# A nanobody against a DUF6894 domain-containing protein

The target, a DUF6894 domain-containing protein from Sphingomonadales: MARFYFHIFNDETTIDEEGQELPDLAAAREAAVEAARELVCESVKKGHLNLDHRIEITGEGNARLMTVTFREAFTLTG

The starting nanobody (VHH): QVQLQESGGGLVQAGGSLKLSCTASGLTLRITYLGWFRQIARKKREFVASIYIRGGYTNYLDSVKGRFIISRDDAKNTLYLQMNSLKPEDTAVYYCAAIGFRLIGNTLHFDDYWGQGTQVTVSS

Predicted complex (target, then binder):
Amino acid sequence: MARFYFHIFNDETTIDEEGQELPDLAAAREAAVEAARELVCESVKKGHLNLDHRIEITGEGNARLMTVTFREAFTLTG
Amino acid sequence: QVQLQESGGGLVQAGGSLKLSCTASGLTLRITYLGWFRQIARKKREFVASIYIRGGYTNYLDSVKGRFIISRDDAKNTLYLQMNSLKPEDTAVYYCAAIGFRLIGNTLHFDDYWGQGTQVTVSS
């Protein structure tokens, strides 16, 4: 178990000050990918999408662990 | 509401096998983690095995790797732990656990769900 923080950078910046105890970084990534997909859906409903928007996962002491971009949360073709 | 209930524990001889079940109700599409933990008397709960909903990846405590197999049956909303080649040091209360999340506005919120536990006792 370790504490992970999920910062969301879309049309606004939302810093996670509370964090969450999770088993490992893989669990944190699964949550971030699913959240990014929801945020993508909301943007598409409003008629826009910025694929460079992202969720940043940090650990204790603001250690940068991973970035999940909206682009990588799904498969884009066409 | 997510509710978890374990079954399948009991007394078994060393070298034997047991299969634990965890029946879940109220599971949402927003579960990021399903797993088994165990608590040996007077110790903290320790991770045993996990399976991730999206990728189906499994992970195991090193001391159980190759002996325990985690699986799930989505049709029955059931998580399993097949325990083979059991040793006395595997004696513990085994807990099913889930971690769900909710996106509220622009903030992630997480919830932990635990079963009541099932006793596994391995005699030498």
């Amino acid at each position: 178990m370790a504490r992970f923080y999920f910062h969301i950078f879309n049309d606004e910046t939302t810093i996670d000050e509370e964090g969450q105890e999770l088993p490992d970084l893989a669990a944190a990534r699964e949550a971030a990918v699913e959240a990014a997909r929801e945020l993508v859906c909301e943007s598409v409903k409003k008629g826009h999408l910025n694929l460079d928007h992202r969720i940043e996962i940090t650990g204790e002491g603001n250690a940068r662990l991973m970035t999940v971009t909206f682009r990588e949360a799904f498969t884009l073709t066409g | 509401q997510v509710q978890l209930q374990e079954s399948g524990g009991g007394l078994v001889q060393a070298g034997g096998s047991l299969k634990l079940s965890c029946t879940a109700s109220g599971l949402t599409l927003r579960i990021t983690y399903l797993g088994w933990f165990r608590q040996i008397a007077r110790k903290k709960r320790e991770f045993v095995a996990s399976i991730y909903i999206r990728g189906g990846y499994t992970n195991y405590l090193d001391s159980v790797k190759g002996r325990f197999i985690i699986s799930r049956d989505d049709a029955k909303n059931t998580l399993y732990l097949q325990m083979n080649s059991l040793k006395p040091e595997d004696t513990a209360v085994y807990y099913c656990a889930a971690i769900g999340f909710r996106l509220i506005g622009n903030t992630l919120h997480f919830d932990d769900y635990w079963g009541q536990g099932t006793q596994v006792t391995v005699s030498s």

Residues are numbered sequentially along each chain, not by an antibody scheme. Every structure here is predicted, and every outcome comes from a calculation on the modelled interface, with no assay behind it.

The site centers on a target helix whose exposed face mixes small alanines (A26, A27, A31, A35) with glutamates (E30, E34, E38). The nanobody's CDR1 and CDR2 meet this helix and the preceding loop, at target P23 and D24. CDR3 lays hydrophobic side chains across the helix and neighboring strands, around target F6 and L22, and reaches the polar loop carrying target N10 and T14.

## The acidic helix and neighboring strands

The first mutant combines R54D, I99F and N106T, and computed binding goes down sharply. The model cannot place it reliably, so only the old contacts offer clues. Binder R54 forms a salt bridge with target E34, I99 rests on target L22, and N106 hydrogen-bonds to target N10 and T14. Aspartate could be repelled by the glutamates, phenylalanine could crowd L22, and threonine may fall short of N10.

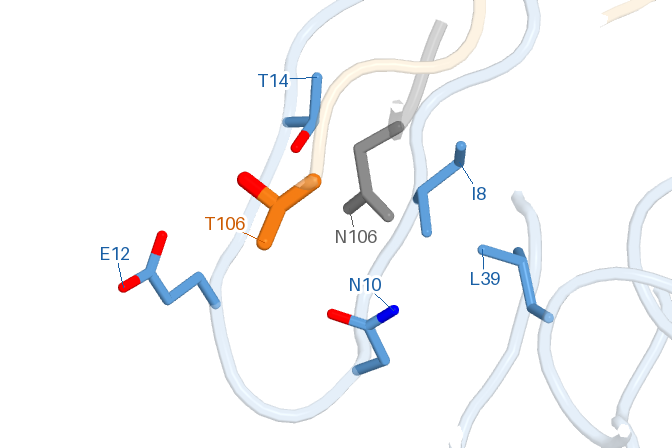
N106T beside target N10, E12 and T14, with the old side chain gray, the new one orange and target residues blue. These views use one predicted model apiece and draw its polar contacts as dashes; the description keeps to bonds found in a majority of the models.

R54I with F110D is strongly disfavored by the calculation, again without a trustworthy complex. Binder F110 sits among target F6, Q20, L22 and A31, a largely nonpolar patch where burying a carboxylate should be costly. Isoleucine also gives up the salt bridge at 54, so either replacement could contribute.

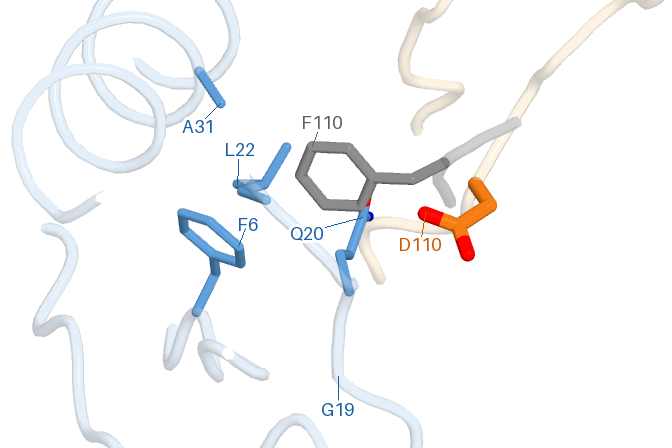
F110D with target F6, Q20, L22 and A31.

The mutant carrying R30K, N106S and F110L is a poorer predicted binder. These look conservative, yet its position on the target is uncertain. Each trims a contacting side chain: lysine has less reach toward target E38, serine less toward the polar loop, and leucine offers less surface than the phenyl ring.

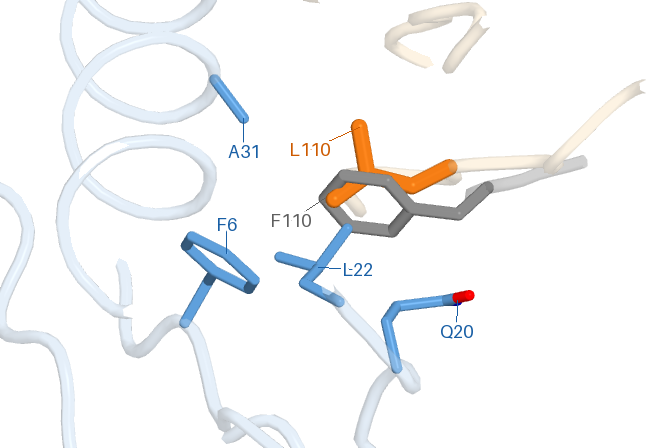
F110L among target F6, Q20, L22 and A31.

Y52I alone leaves computed binding about level. The tyrosine hydrogen-bonds to target D24 and lies over A26, A27 and E30; isoleucine keeps only A27 and E30. Binder Y57 now covers target A26, and binder R30 gains a salt bridge to target E34, which may offset the loss. The starting nanobody remains the best design so far.

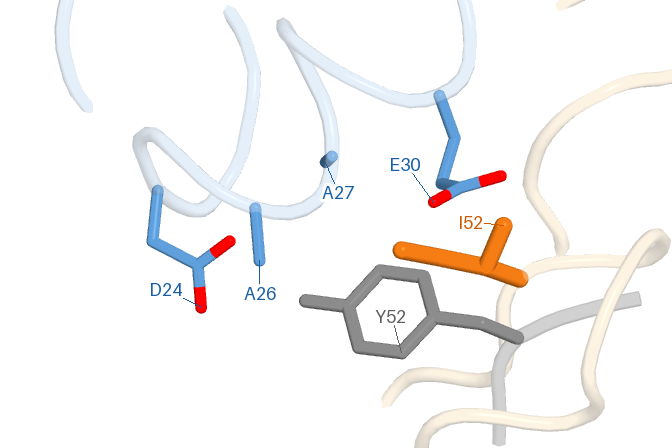
Y52I near target D24, A26, A27 and E30.

## The polar loop and the helix flanks

With R30Y, G105Y and N106T, the nanobody is less likely to bind, by the model. Tyrosine 30 only grazes target E38, where arginine makes a salt bridge, and tyrosine 105 finds no lasting partner. Threonine 106 keeps the hydrogen bond to target T14 but loses N10 and E12. Binder T32 and Y52 also let go of target A31 and D24, respectively, so the added rings seem to buy nothing while polar contacts disappear.

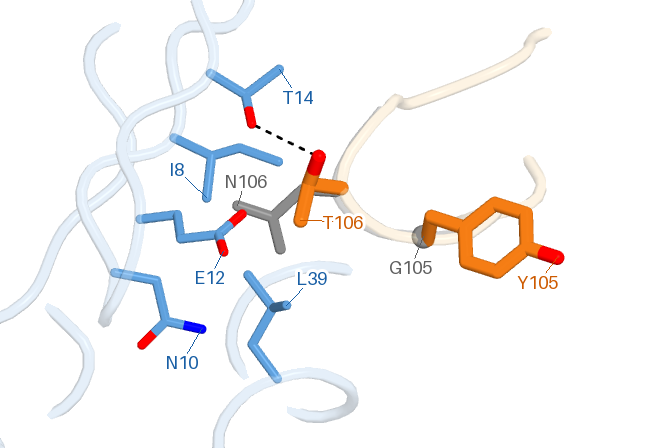
N106T and G105Y with target N10, E12, T14 and L39.

N59P with L103M makes little difference to the prediction. Binder N59 only brushes target D24, so proline has little contact to lose. Methionine 103 keeps leucine's contacts with target E38 and L39 and adds A35, suggesting that a flexible hydrophobic chain serves about as well here.

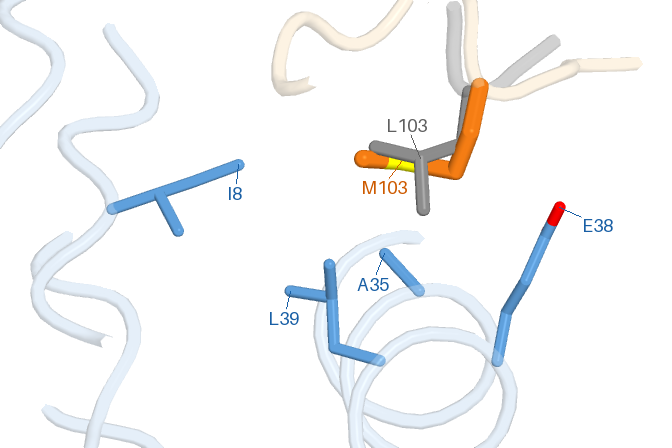
L103M beside target A35, E38 and L39.

Pairing N106T with F110L gives a much poorer predicted binder, and no dependable arrangement emerges. Both replacements have appeared in disfavored mutants, though never alone. Together they plausibly loosen CDR3 at both the target's polar loop and the patch around F6.

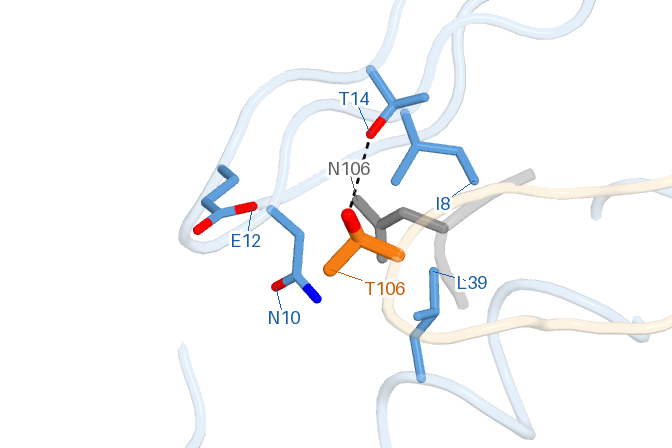
N106T near target N10, E12 and T14.

The calculation is roughly indifferent to R54S with G55S. Serine 54 hydrogen-bonds to target E34 in place of the salt bridge, and the backbone hydrogen bond to target E30 passes from binder residue 54 to 55. Removing arginine also removes a like charge near target R37. A small polar side chain can evidently serve here, at least beside serine 55.

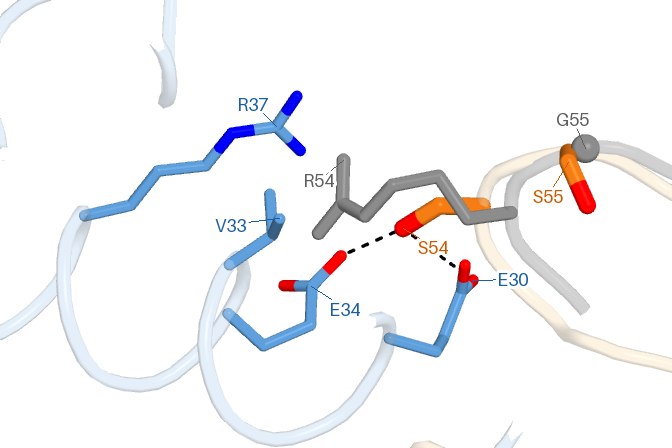
R54S and G55S facing target E30, E34 and R37.

## CDR3 over the alanine face

F101W, N106R and L108F together leave computed binding essentially unchanged. Tryptophan 101 adds target A35, and phenylalanine 108 adds target I8, A31 and A32. Arginine 106 preserves the hydrogen bonds to target N10 and T14 and forms a salt bridge with E12. But binder T32 no longer nestles against target A31, and L103 loses target E38, so the extra bulk may simply trade some contacts for others.

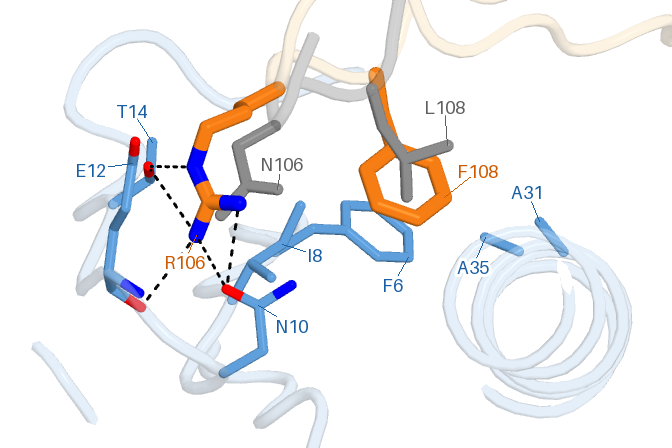
N106R and L108F with target F6, I8, N10, E12, T14 and A35.

The mutant with F101V, T107R and L108I is favored by the calculation. Valine 101 keeps target A31 but gives up E34, while binder T32 moves from A31 onto E34. Isoleucine 108 holds target F6 and A35 as leucine does. Arginine 107 lies along target T14, which threonine scarcely reaches, and hydrogen-bonds to the backbone of I15. That new bond is an attractive explanation, but a better fit of the branched side chains could matter too. All three are carried forward in the new best design so far.

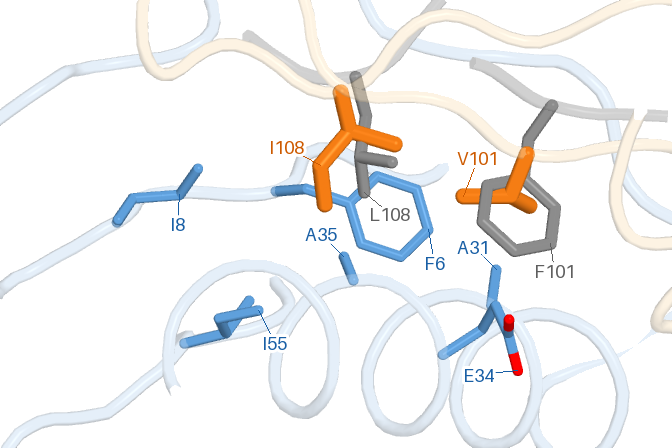
L108I and F101V among target F6, A31, E34 and A35.

When V101L and I108Y are added, computed binding goes down. The nanobody shifts along the helix: residue 101 moves from target A31 to A35 and L39, and residue 108 from target F6 and A35 to L39 and E42. Binder R30 finds target E42, but Y33 loses target P23 and Y52 loses target D24 and A27. The larger pair apparently fits poorly in the original position.

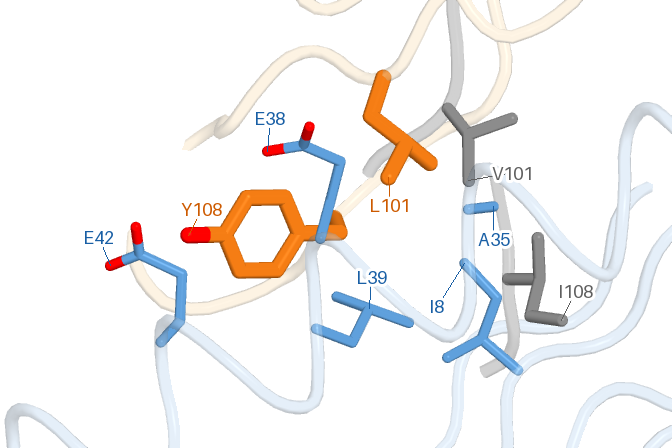
I108Y and V101L with target A35, E38, L39 and E42, the old binder laid onto the new pose.

## CDR1, CDR2 and the start of the helix

T28S is about neutral in the model. Neither side chain makes a persistent target contact. Binder Y33 gains target A27, while the R30 salt bridge to target E38 and the Y52 hydrogen bond to target D24 drop out, apparently at little net cost. The replacement is not kept.

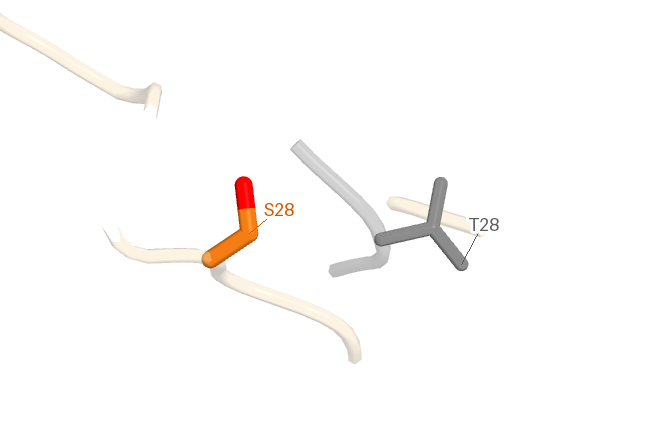
T28S, with the old binder laid onto the new pose and no target residue close enough to draw.

Y52I with D112E yields a much better predicted binder. Isoleucine 52 gives up the hydrogen bond to target D24 but stays against A26 and E30, and binder R54 gains a salt bridge to target E30. Glutamate 112, a methylene longer than aspartate, turns a glancing contact with target Q20 into a hydrogen bond. The earlier neutrality of Y52I points toward D112E, but CDR3 has changed since then, so the credit stays shared. Both join the best design so far.

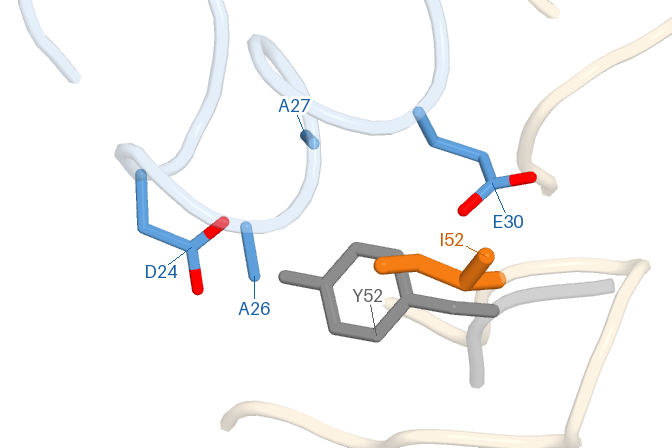
Y52I alongside target D24, A26, A27 and E30.

I52K, L103W and F110L make the nanobody far less likely to bind, by the model, which finds no convincing placement. Lysine puts a charge beside target A26, tryptophan may be too bulky against target E38 and L39, and leucine again removes the ring next to target F6. Their effects cannot be separated.

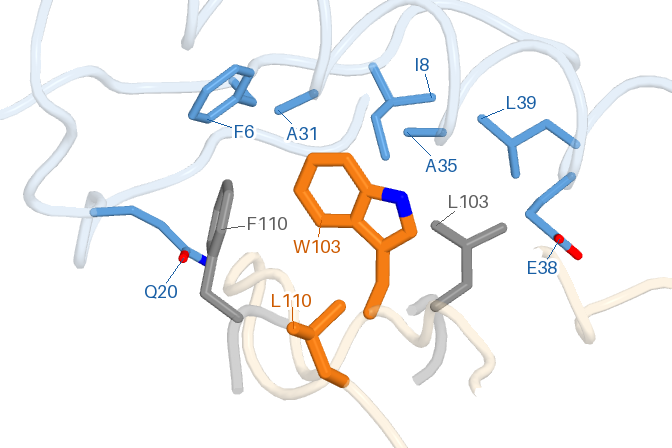
L103W and F110L with target F6, Q20, A31, E38 and L39.

Computed binding goes up with Y33L alone. Leucine touches target P23 and A27 just as tyrosine does, and binder F110 actually loses target L22, so the contacts do not explain the gain. A smaller aliphatic side chain may simply sit more comfortably on this nonpolar spot. Y33L is carried into the best design so far.

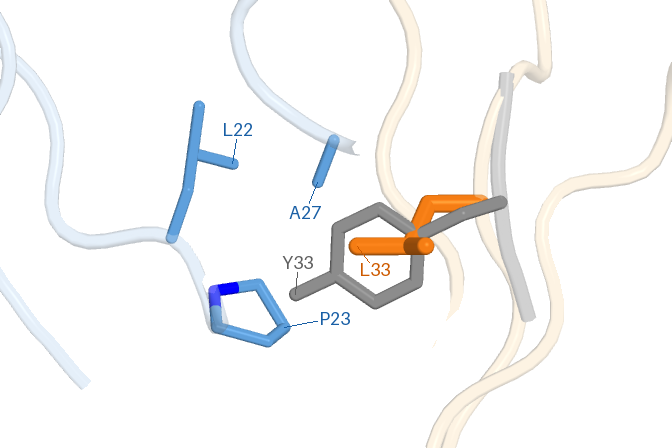
Y33L next to target L22, P23 and A27.

## The helix face and its bordering loops

Y57R with I108Y is heavily disfavored by the calculation. Arginine 57 stays on target A26 but loses the hydrogen bond to D24, without forming a salt bridge. Tyrosine 108 adds target I8 and I55, and binder L103 gains target A35, yet R107 loses its bond to the backbone of target I15. Since phenylalanine at 108 is tolerated in an earlier mutant, the trouble may be a hydroxyl in greasy surroundings, the lost hydrogen bonds, or both.

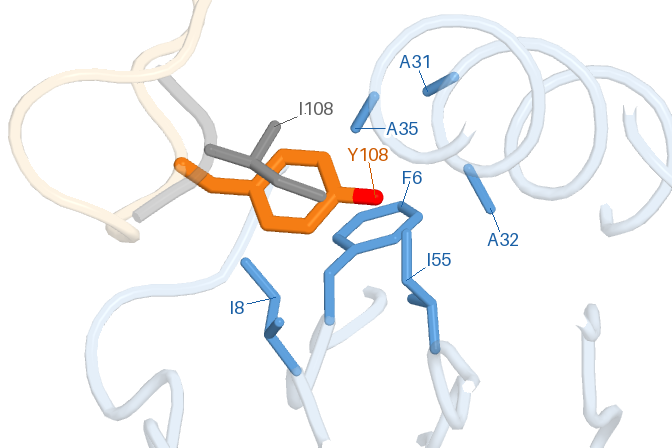
I108Y among target F6, I8, A35 and I55.

With I52K and R107S, computed binding falls steeply. Lysine 52 keeps target A26 and E30 but loses A27 and makes no salt bridge, while binder Y57 loses its hydrogen bond to target D24. Serine 107 only skims target I8 and T14 and no longer bonds to I15. An unpaired charge and a shortened reach could each be costly.

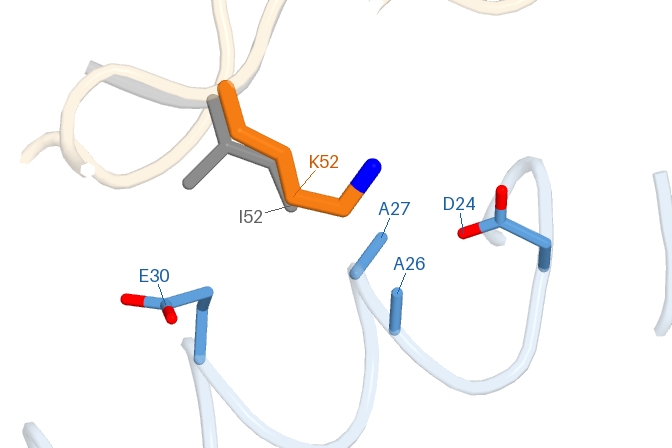
I52K near target D24, A26, A27 and E30.

## The complex as a whole

The best design overall carries Y33L, Y52I, F101V, T107R, L108I and D112E. It is a much better predicted binder than the start, with a confidently modelled interface in which framework F37 and F47 also meet target M1.

Its sequence: QVQLQESGGGLVQAGGSLKLSCTASGLTLRITLLGWFRQIARKKREFVASIIIRGGYTNYLDSVKGRFIISRDDAKNTLYLQMNSLKPEDTAVYYCAAIGVRLIGNRIHFDEYWGQGTQVTVSS

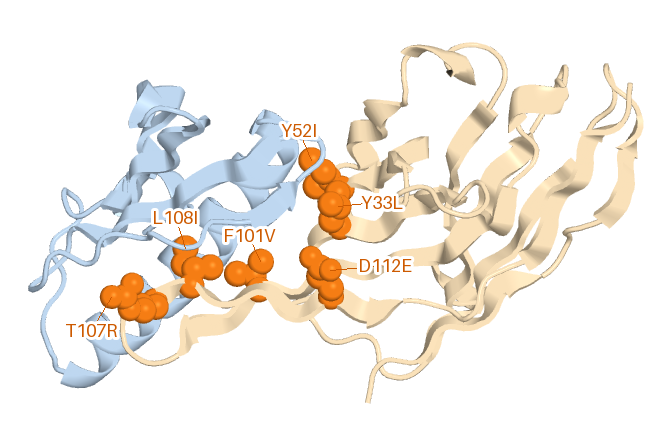
The whole final complex, target pale blue and binder pale orange, with side chains that differ from the start as orange spheres.

## What this target wants from a binder

The predictions favor compact hydrophobic side chains over the target's alanines: binder L33 on P23 and A27, I52 on A26 and A27, V101 on A31, and I108 between A35 and F6. Binder 103 takes leucine or methionine against target L39. Position 110 is best left as phenylalanine, since every mutant replacing it is disfavored, though always with other replacements.

Around this core, the model favors polar groups with enough reach: binder N106 to target N10 and T14, R107 to the I15 backbone, E112 to Q20, and Y57 and N59 to D24. Binder R30 and R54 complement the helix glutamates, although serine at both 54 and 55 is tolerated.

The calculations argue against lysine at binder 52, tyrosine at 108, aspartate at 54 or 110, and shortened side chains at 106 or 107, all on evidence from combined replacements. Neither extra bulk nor extra positive charge reliably improves predicted binding; a side chain seems to help only when it fits without displacing its neighbors.